How does a small protein grip a surface that mixes oily side chains with charged ones? It has to cover the first kind while finding partners for the second, which give up their water reluctantly. That is the problem posed by our target, a DUF2203 domain-containing protein from Chloroflexota.

Target sequence: MAKIFFTLEEAQGYINWLEEEFGAIQSLQNKINELDEKIQKVESGISLNGGGPISEQISNYSNERDDIFRLVEEKIDSIHQRGILVKSIEHALVDFPSILENKEIYLCWHGGEDEILYWHEVDVGFSGRRPL

Starting design, a 65-residue minibinder: MKITLRLSEDNAKEFERKRKEDPDYDYFLGDKVKIRRDGNEVILEGEDEDVLKAKRNLMIFLRLR

Folding the sequences together gives this model.
Amino acid sequence: MAKIFFTLEEAQGYINWLEEEFGAIQSLQNKINELDEKIQKVESGISLNGGGPISEQISNYSNERDDIFRLVEEKIDSIHQRGILVKSIEHALVDFPSILENKEIYLCWHGGEDEILYWHEVDVGFSGRRPL
Amino acid sequence: MKITLRLSEDNAKEFERKRKEDPDYDYFLGDKVKIRRDGNEVILEGEDEDVLKAKRNLMIFLRLR
Repeated sequence: MAKIFFTLEEAQGYINWLEEEFGAIQSLQNKINELDEKIQKVESGISLNGGGPISEQISNYSNERDDIFRLVEEKIDSIHQRGILVKSIEHALVDFPSILENKEIYLCWHGGEDEILYWHEVDVGFSGRRPL
Repeated sequence: MKITLRLSEDNAKEFERKRKEDPDYDYFLGDKVKIRRDGNEVILEGEDEDVLKAKRNLMIFLRLR
């Protein structure tokens, strides 16, 4: 088996780390939203005076936002490299590949849950998750 | 709001692959957003805040910049 499969106990061991990682990701996304708002406000005002420093402001905000996108991507990559599948950033939703009765399943967790309590078949998804 | 994102051929193939393989892929992009594909274009339609979130998620998961 070349794929990483988690036992429930192994997956539970990641919950605190995932809470920290998704907390940081949420912080970064809030900064992206703030920068998008700043860009939109500057763009709305451009027609009053035109050109110059406003153009540089948008460029600077855009560059900062792109750097923050890169930080989010790095954190998502870190989770994926451990074999954990990120399914939703906004809900802090992840699946851990696991095996139940010789079949691949996903152990399912989202932010705010103190432990992993649910699973689903690989082809079913979050909406069909069942209690363990 | 309605926006259109033009994807490279490689990114459009990856988008379509993920939609086929993951039953929740559209939900993960944005469950309040209408998502359509027309060739190499992805069209997002919905409330402004929801569309901007979906755009951000797509940019992150496909590494668009």

The site spans target helices bearing Phe69, Glu73 and Asp77, and a stretch of strands and loops that includes Lys87, Ile89 and Phe126. Each round makes substitutions in the baseline, the best binder so far. All structures and binding effects here are computed, and none is a laboratory measurement.

## Round 1: Position 28

Which better describes the variant with Phe28 to Trp, in the binder's second helix: stronger than the baseline, or weaker?

Result: Neither; it is predicted to bind about equally. Phe28 rests against the target's Lys87, Ser88 and Leu93. The tryptophan variant cannot be placed reliably, so we cannot tell what the larger ring touches. We keep the starting design.

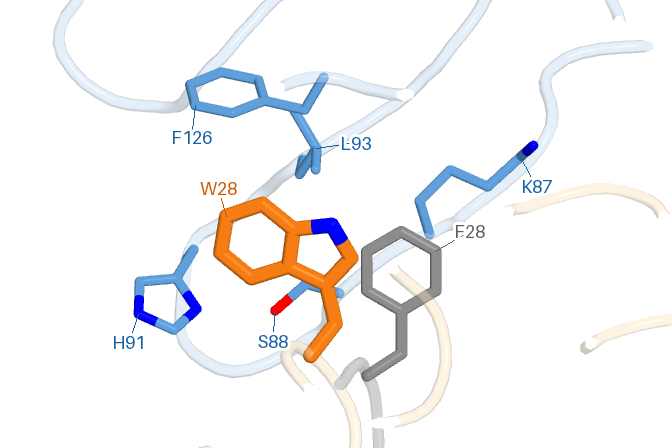
Phe28 to Trp near the target's Lys87, Ser88, Leu93 and Phe126, with the old side chain gray, the new one orange and target residues blue. Dashes in these pictures mark polar contacts in a single prediction; a bond that most other predictions lack is treated as absent in the text.

## Round 2: Positions 14, 53 and 59

Is a variant combining Glu14 to Lys in the first helix with Lys53 to Gln and Met59 to Ile in the third an improvement?

Result: Yes, a predicted improvement, and all three carry forward. Lys53 only grazes the target's Glu90, whereas Gln53 lies against it and hydrogen-bonds to the target's Gln29. Ile59 covers the target's Phe69 as methionine does, and position 14 makes no lasting contact either way.

Elsewhere, binder Asp24 gains a salt bridge to target Lys87 but nears the like-charged Asp95. Binder Tyr27 picks up target Ser88, while binder Phe28 and Phe61 lose some packing. The new hydrogen bond may help, but no substitution can take sole credit.

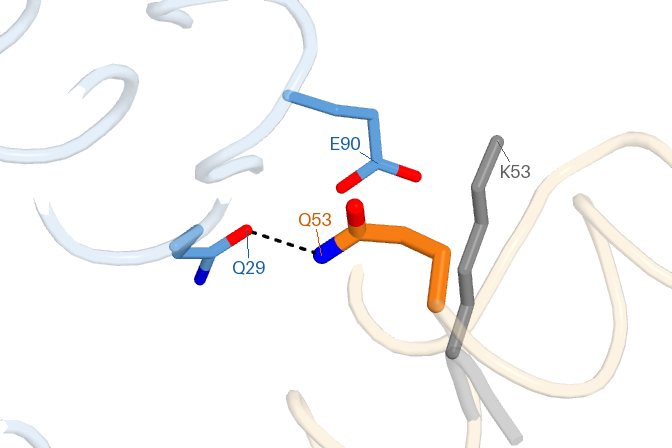
Lys53 to Gln beside the target's Gln29 and Glu90.

## Round 3: Position 59

With Ile59 to Glu in the third helix, would the binder hold on more firmly?

Result: No, it is predicted to hold less firmly. Glutamate still lies on the target's Phe69, but a charged group probably makes a poor cover for an oily ring. Although binder Arg56 gains a salt bridge to target Asp36, binder Arg63 loses its bridge to target Asp77, and binder Ile60 leaves target Val72. Isoleucine stays.

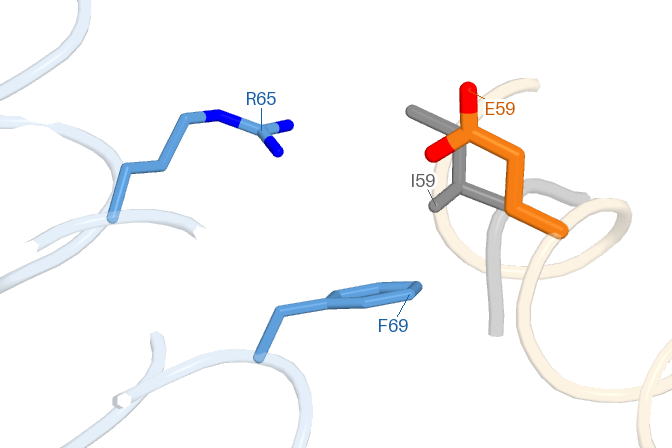
Ile59 to Glu beside the target's Arg65 and Phe69.

## Round 4: Position 63

Is there any benefit from Arg63 to Tyr, in the binder's tail?

Result: None; it is a large predicted liability. Arg63 forms salt bridges with the target's Glu73 and Asp77. The variant has no dependable placement, but neutral tyrosine cannot form such bridges, which plausibly explains the loss.

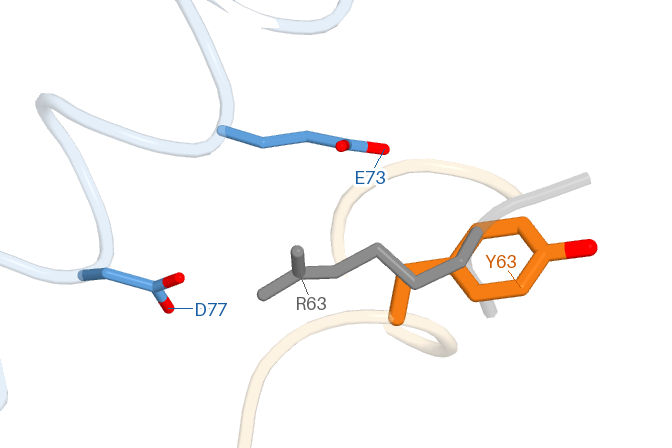
Arg63 to Tyr beside the target's Glu73 and Asp77.

## Round 5: Position 11

Does Asn11 to Asp, in the first helix, improve binding?

Result: No, predicted binding is far worse. Asn11 has no lasting hold on the target and the variant's position is uncertain, so contacts offer no explanation. Extra negative charge may be unwelcome near an acidic target, but that is a guess.

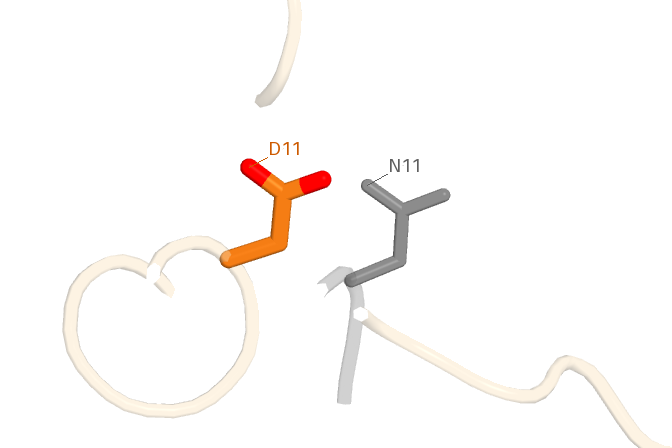
Asn11 to Asp, with no target residue close enough to draw.

## Round 6: Positions 23, 24 and 63

Should we worry about combining Pro23 to Thr, just before the second helix, Asp24 to Thr within it, and Arg63 to Leu in the tail?

Result: Yes, binding is predicted to worsen sharply. In the baseline, Pro23 nestles against the target's Asp123 and Val124, while Asp24 pairs with its Lys87 and hydrogen-bonds to its Phe126 backbone. Leucine also removes Arg63's charge. No reliable complex emerges, and we cannot divide the blame.

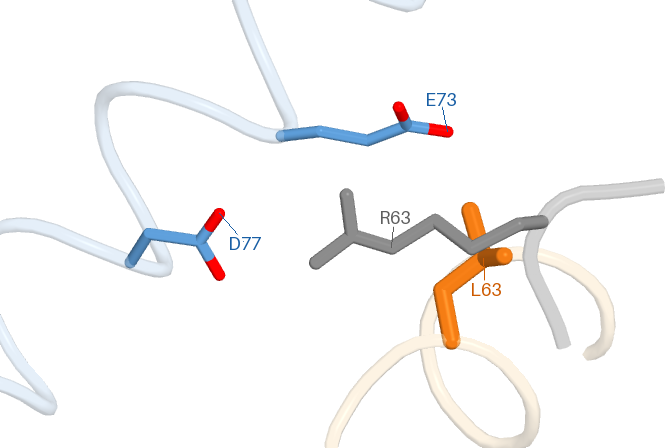
Arg63 to Leu, laid onto the earlier design's pose, beside the target's Glu73 and Asp77.

## Round 7: Position 31

Does Asp31 to Arg, in the loop after the second helix, give a stronger binder or a weaker one?

Result: A much weaker one, by prediction. Asp31 sits near the target's like-charged Glu90, so reversing its charge looks attractive. However, it also hydrogen-bonds to the target's His91. The variant's placement is unresolved, but long, positive arginine may be unable to replace that bond.

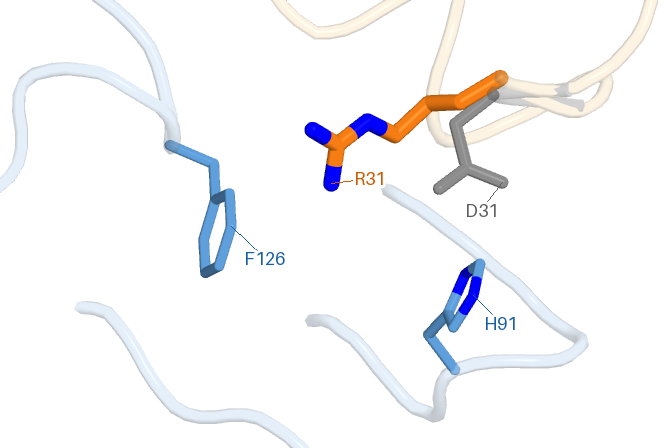
Asp31 to Arg near the target's His91 and Phe126.

## Round 8: Position 60

Is Ile60 to Trp, in the third helix, an improvement on the baseline?

Result: No, it is a large predicted step backward. Ile60 fits among the target's Phe69, Val72 and Ile89. Tryptophan is hydrophobic too, but probably too bulky for this space, and the variant finds no convincing fit.

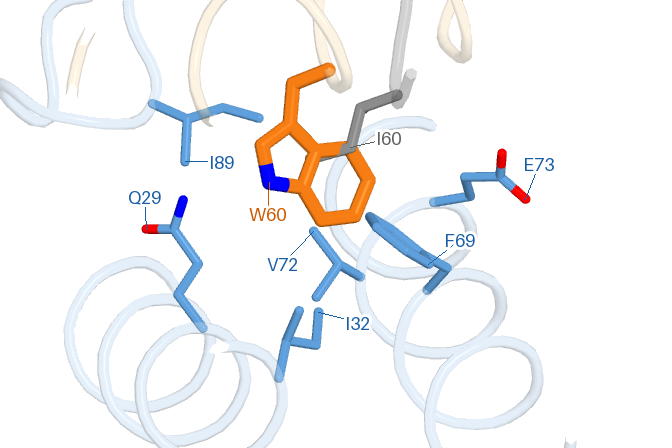
Ile60 to Trp among target residues including Phe69, Val72 and Ile89.

## Round 9: Position 16

Would Glu16 to Lys, in the first helix, give the binder a firmer hold?

Result: Yes, a firmer predicted hold, and this becomes the baseline. Neither side chain touches the target consistently, so contacts do not explain the gain. More positive charge might suit the acidic target at a distance.

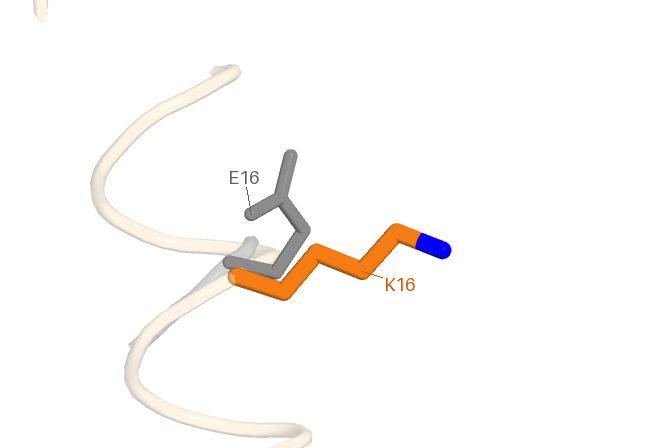
Glu16 to Lys, with no target residue within drawing range.

## Round 10: Positions 5, 10 and 28

Is there any benefit from Leu5 to Val in the first strand, Asp10 to Ser in the first helix and Phe28 to Trp together?

Result: None; the predicted cost is large. Positions 5 and 10 stay out of steady contact. Phe28 now touches the target's Lys87 and Ile89, and tryptophan trades Ile89 for Leu93. Binder Phe61 picks up Ile89, but binder Pro23 loses target Val124, and binder Asp24 loses its hydrogen bond to the target's Phe126 backbone. This round alone cannot identify the cause.

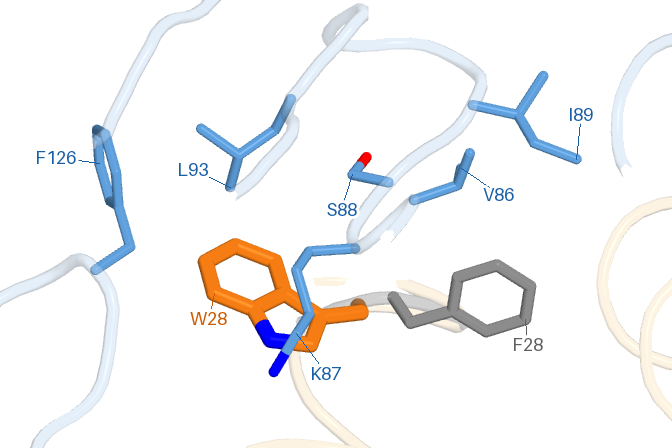
Phe28 to Trp near the target's Lys87, Ile89 and Leu93.

## Round 11: Position 28

Does Phe28 to Trp on its own improve the current baseline?

Result: No, it makes predicted binding far worse. Tryptophan touches more of the target, reaching Lys87, Ser88, Leu93 and Phe126, but gives up Ile89. Binder Asp24 loses its salt bridge to Lys87, and binder Pro23 again leaves target Val124.

The larger ring may displace its neighbors, and could account for round 10. Since it was neutral in round 1, its cost seems to depend on the rest of the binder.

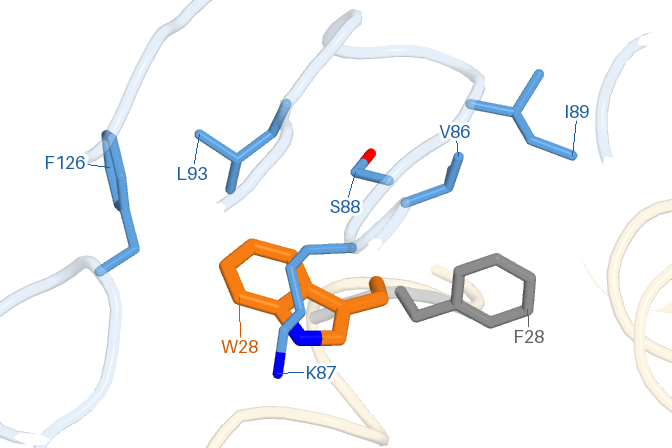
Phe28 to Trp among the target's Lys87, Ser88, Ile89, Leu93 and Phe126.

## Round 12: Positions 22, 29 and 63

Is there cause for concern in Asp22 to Asn before the second helix, Leu29 to Ala within it, and Arg63 to Pro in the tail?

Result: Yes, predicted binding falls steeply. Asp22 forms a salt bridge with the target's Lys87, while Leu29 merely brushes its Glu90. The variant cannot be positioned with confidence. Removing the charges at both 22 and 63 is a likely cause, though their effects are not separated.

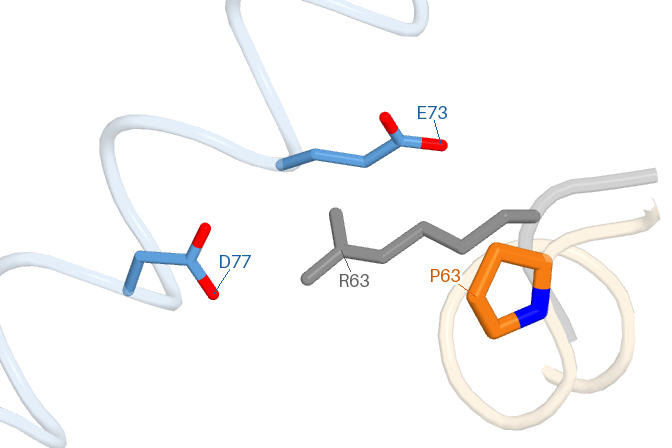
Arg63 to Pro, overlaid on the earlier design's pose, beside the target's Glu73 and Asp77.

## Round 13: Positions 22, 23 and 65

Which describes a variant with the loop substitutions Asp22 to Gln and Pro23 to Gly, plus Arg65 to Leu at the binder's end: stronger or weaker?

Result: Far weaker in the prediction, with no settled binding position. Binder Arg65 lies along the target's Asp66, Phe69 and Arg70 and pairs with its Glu73. The substitutions remove the charges behind two salt bridges and swap rigid proline for flexible glycine. Any of these could matter.

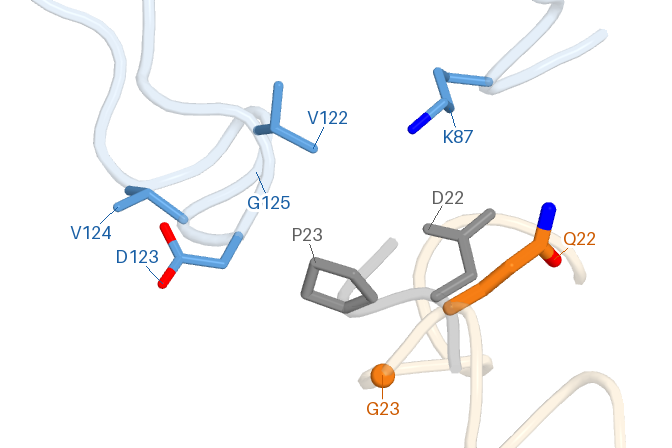
Asp22 to Gln and Pro23 to Gly, laid onto the earlier design's pose, near the target's Lys87, Asp123 and Val124.

## Round 14: Positions 28, 52 and 65

Do Phe28 to Leu, Leu52 to Phe in the third helix and Arg65 to His add up to an improvement?

Result: No, they are a large predicted setback. Leucine offers the target's Lys87 and Ile89 less surface, phenylalanine adds bulk where Leu52 just grazes target Asn33, and mostly neutral histidine is a doubtful partner for target Glu73. With three substitutions and no trustworthy placement, these remain possibilities.

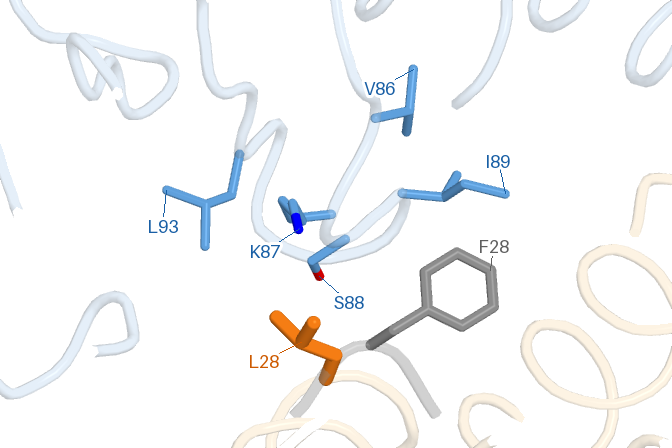
Phe28 to Leu near the target's Val86, Lys87 and Ile89.

## Round 15: Position 63

With Arg63 to Asn alone, would the binder grip more firmly?

Result: No, the predicted grip is far looser, and the pose is uncertain. Asparagine is polar, but short and uncharged. Together with tyrosine's result, this suggests that the target's Glu73 and Asp77 favor a long, positive partner.

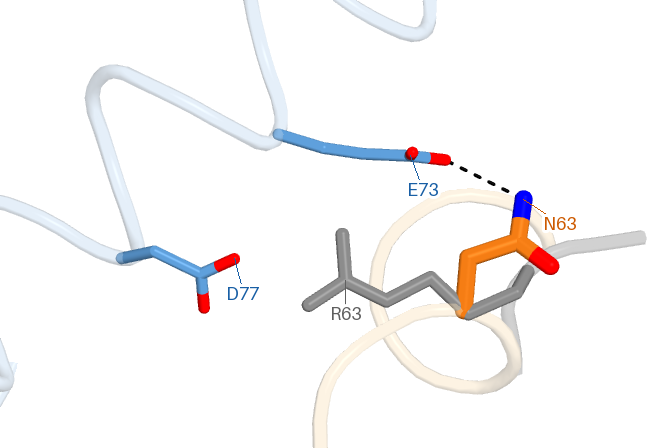
Arg63 to Asn beside the target's Glu73 and Asp77.

## Round 16: Position 17

Is there any benefit from Arg17 to Lys, in the first helix?

Result: Yes, a predicted benefit, and we keep it. The charge is unchanged and neither residue maintains a target contact, so the interface does not tell us why.

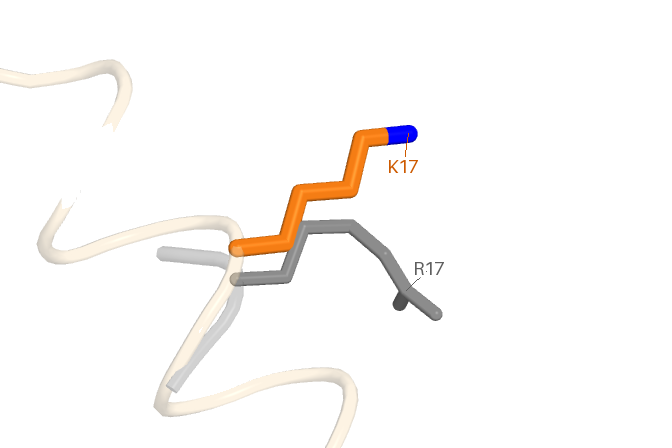
Arg17 to Lys, with no target residue near enough to show.

## What this target wants

The best design carries Glu14 to Lys, Glu16 to Lys, Arg17 to Lys, Lys53 to Gln and Met59 to Ile. It is predicted to bind far better than the start, with a confidently modelled interface.

Final design: MKITLRLSEDNAKKFKKKRKEDPDYDYFLGDKVKIRRDGNEVILEGEDEDVLQAKRNLIIFLRLR

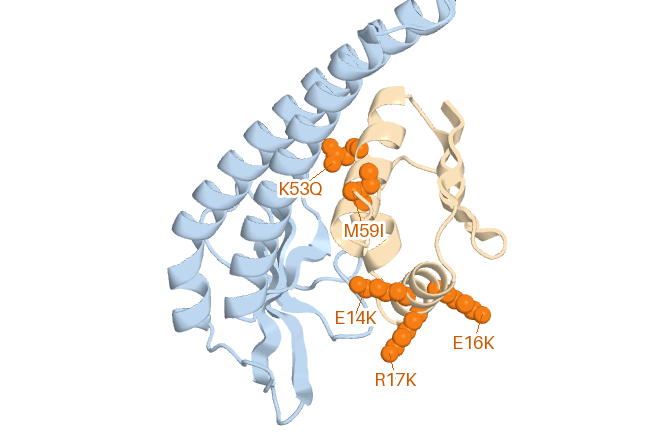
The final complex, with the target pale blue, the binder pale orange and side chains that differ from the start as orange spheres.

The predictions favor a moderately sized hydrophobic center: binder Ile59 on target Phe69, Ile60 among target Phe69, Val72 and Ile89, and Phe28 against target Lys87 and Ile89.

Around it, they favor matched polar partners. The clearest cases are binder Arg63 with target Glu73 and Asp77, and binder Asp31 with target His91. Binder Asp22 and Asp24 pair with target Lys87, Pro23 rests on the target's Val124 loop, Arg65 pairs with target Glu73, and Gln53 bonds to target Gln29, though these were changed only in combinations. Binder Arg56 and Asn57 add hydrogen bonds but are untested.

Away from the interface, the predictions favor lysine at binder positions 16 and 17, for unclear reasons. They disfavor acids at 11 and 59, arginine at 31, tryptophan at 60 and, in the improved binder, at 28, and every neutral replacement tried for Arg63.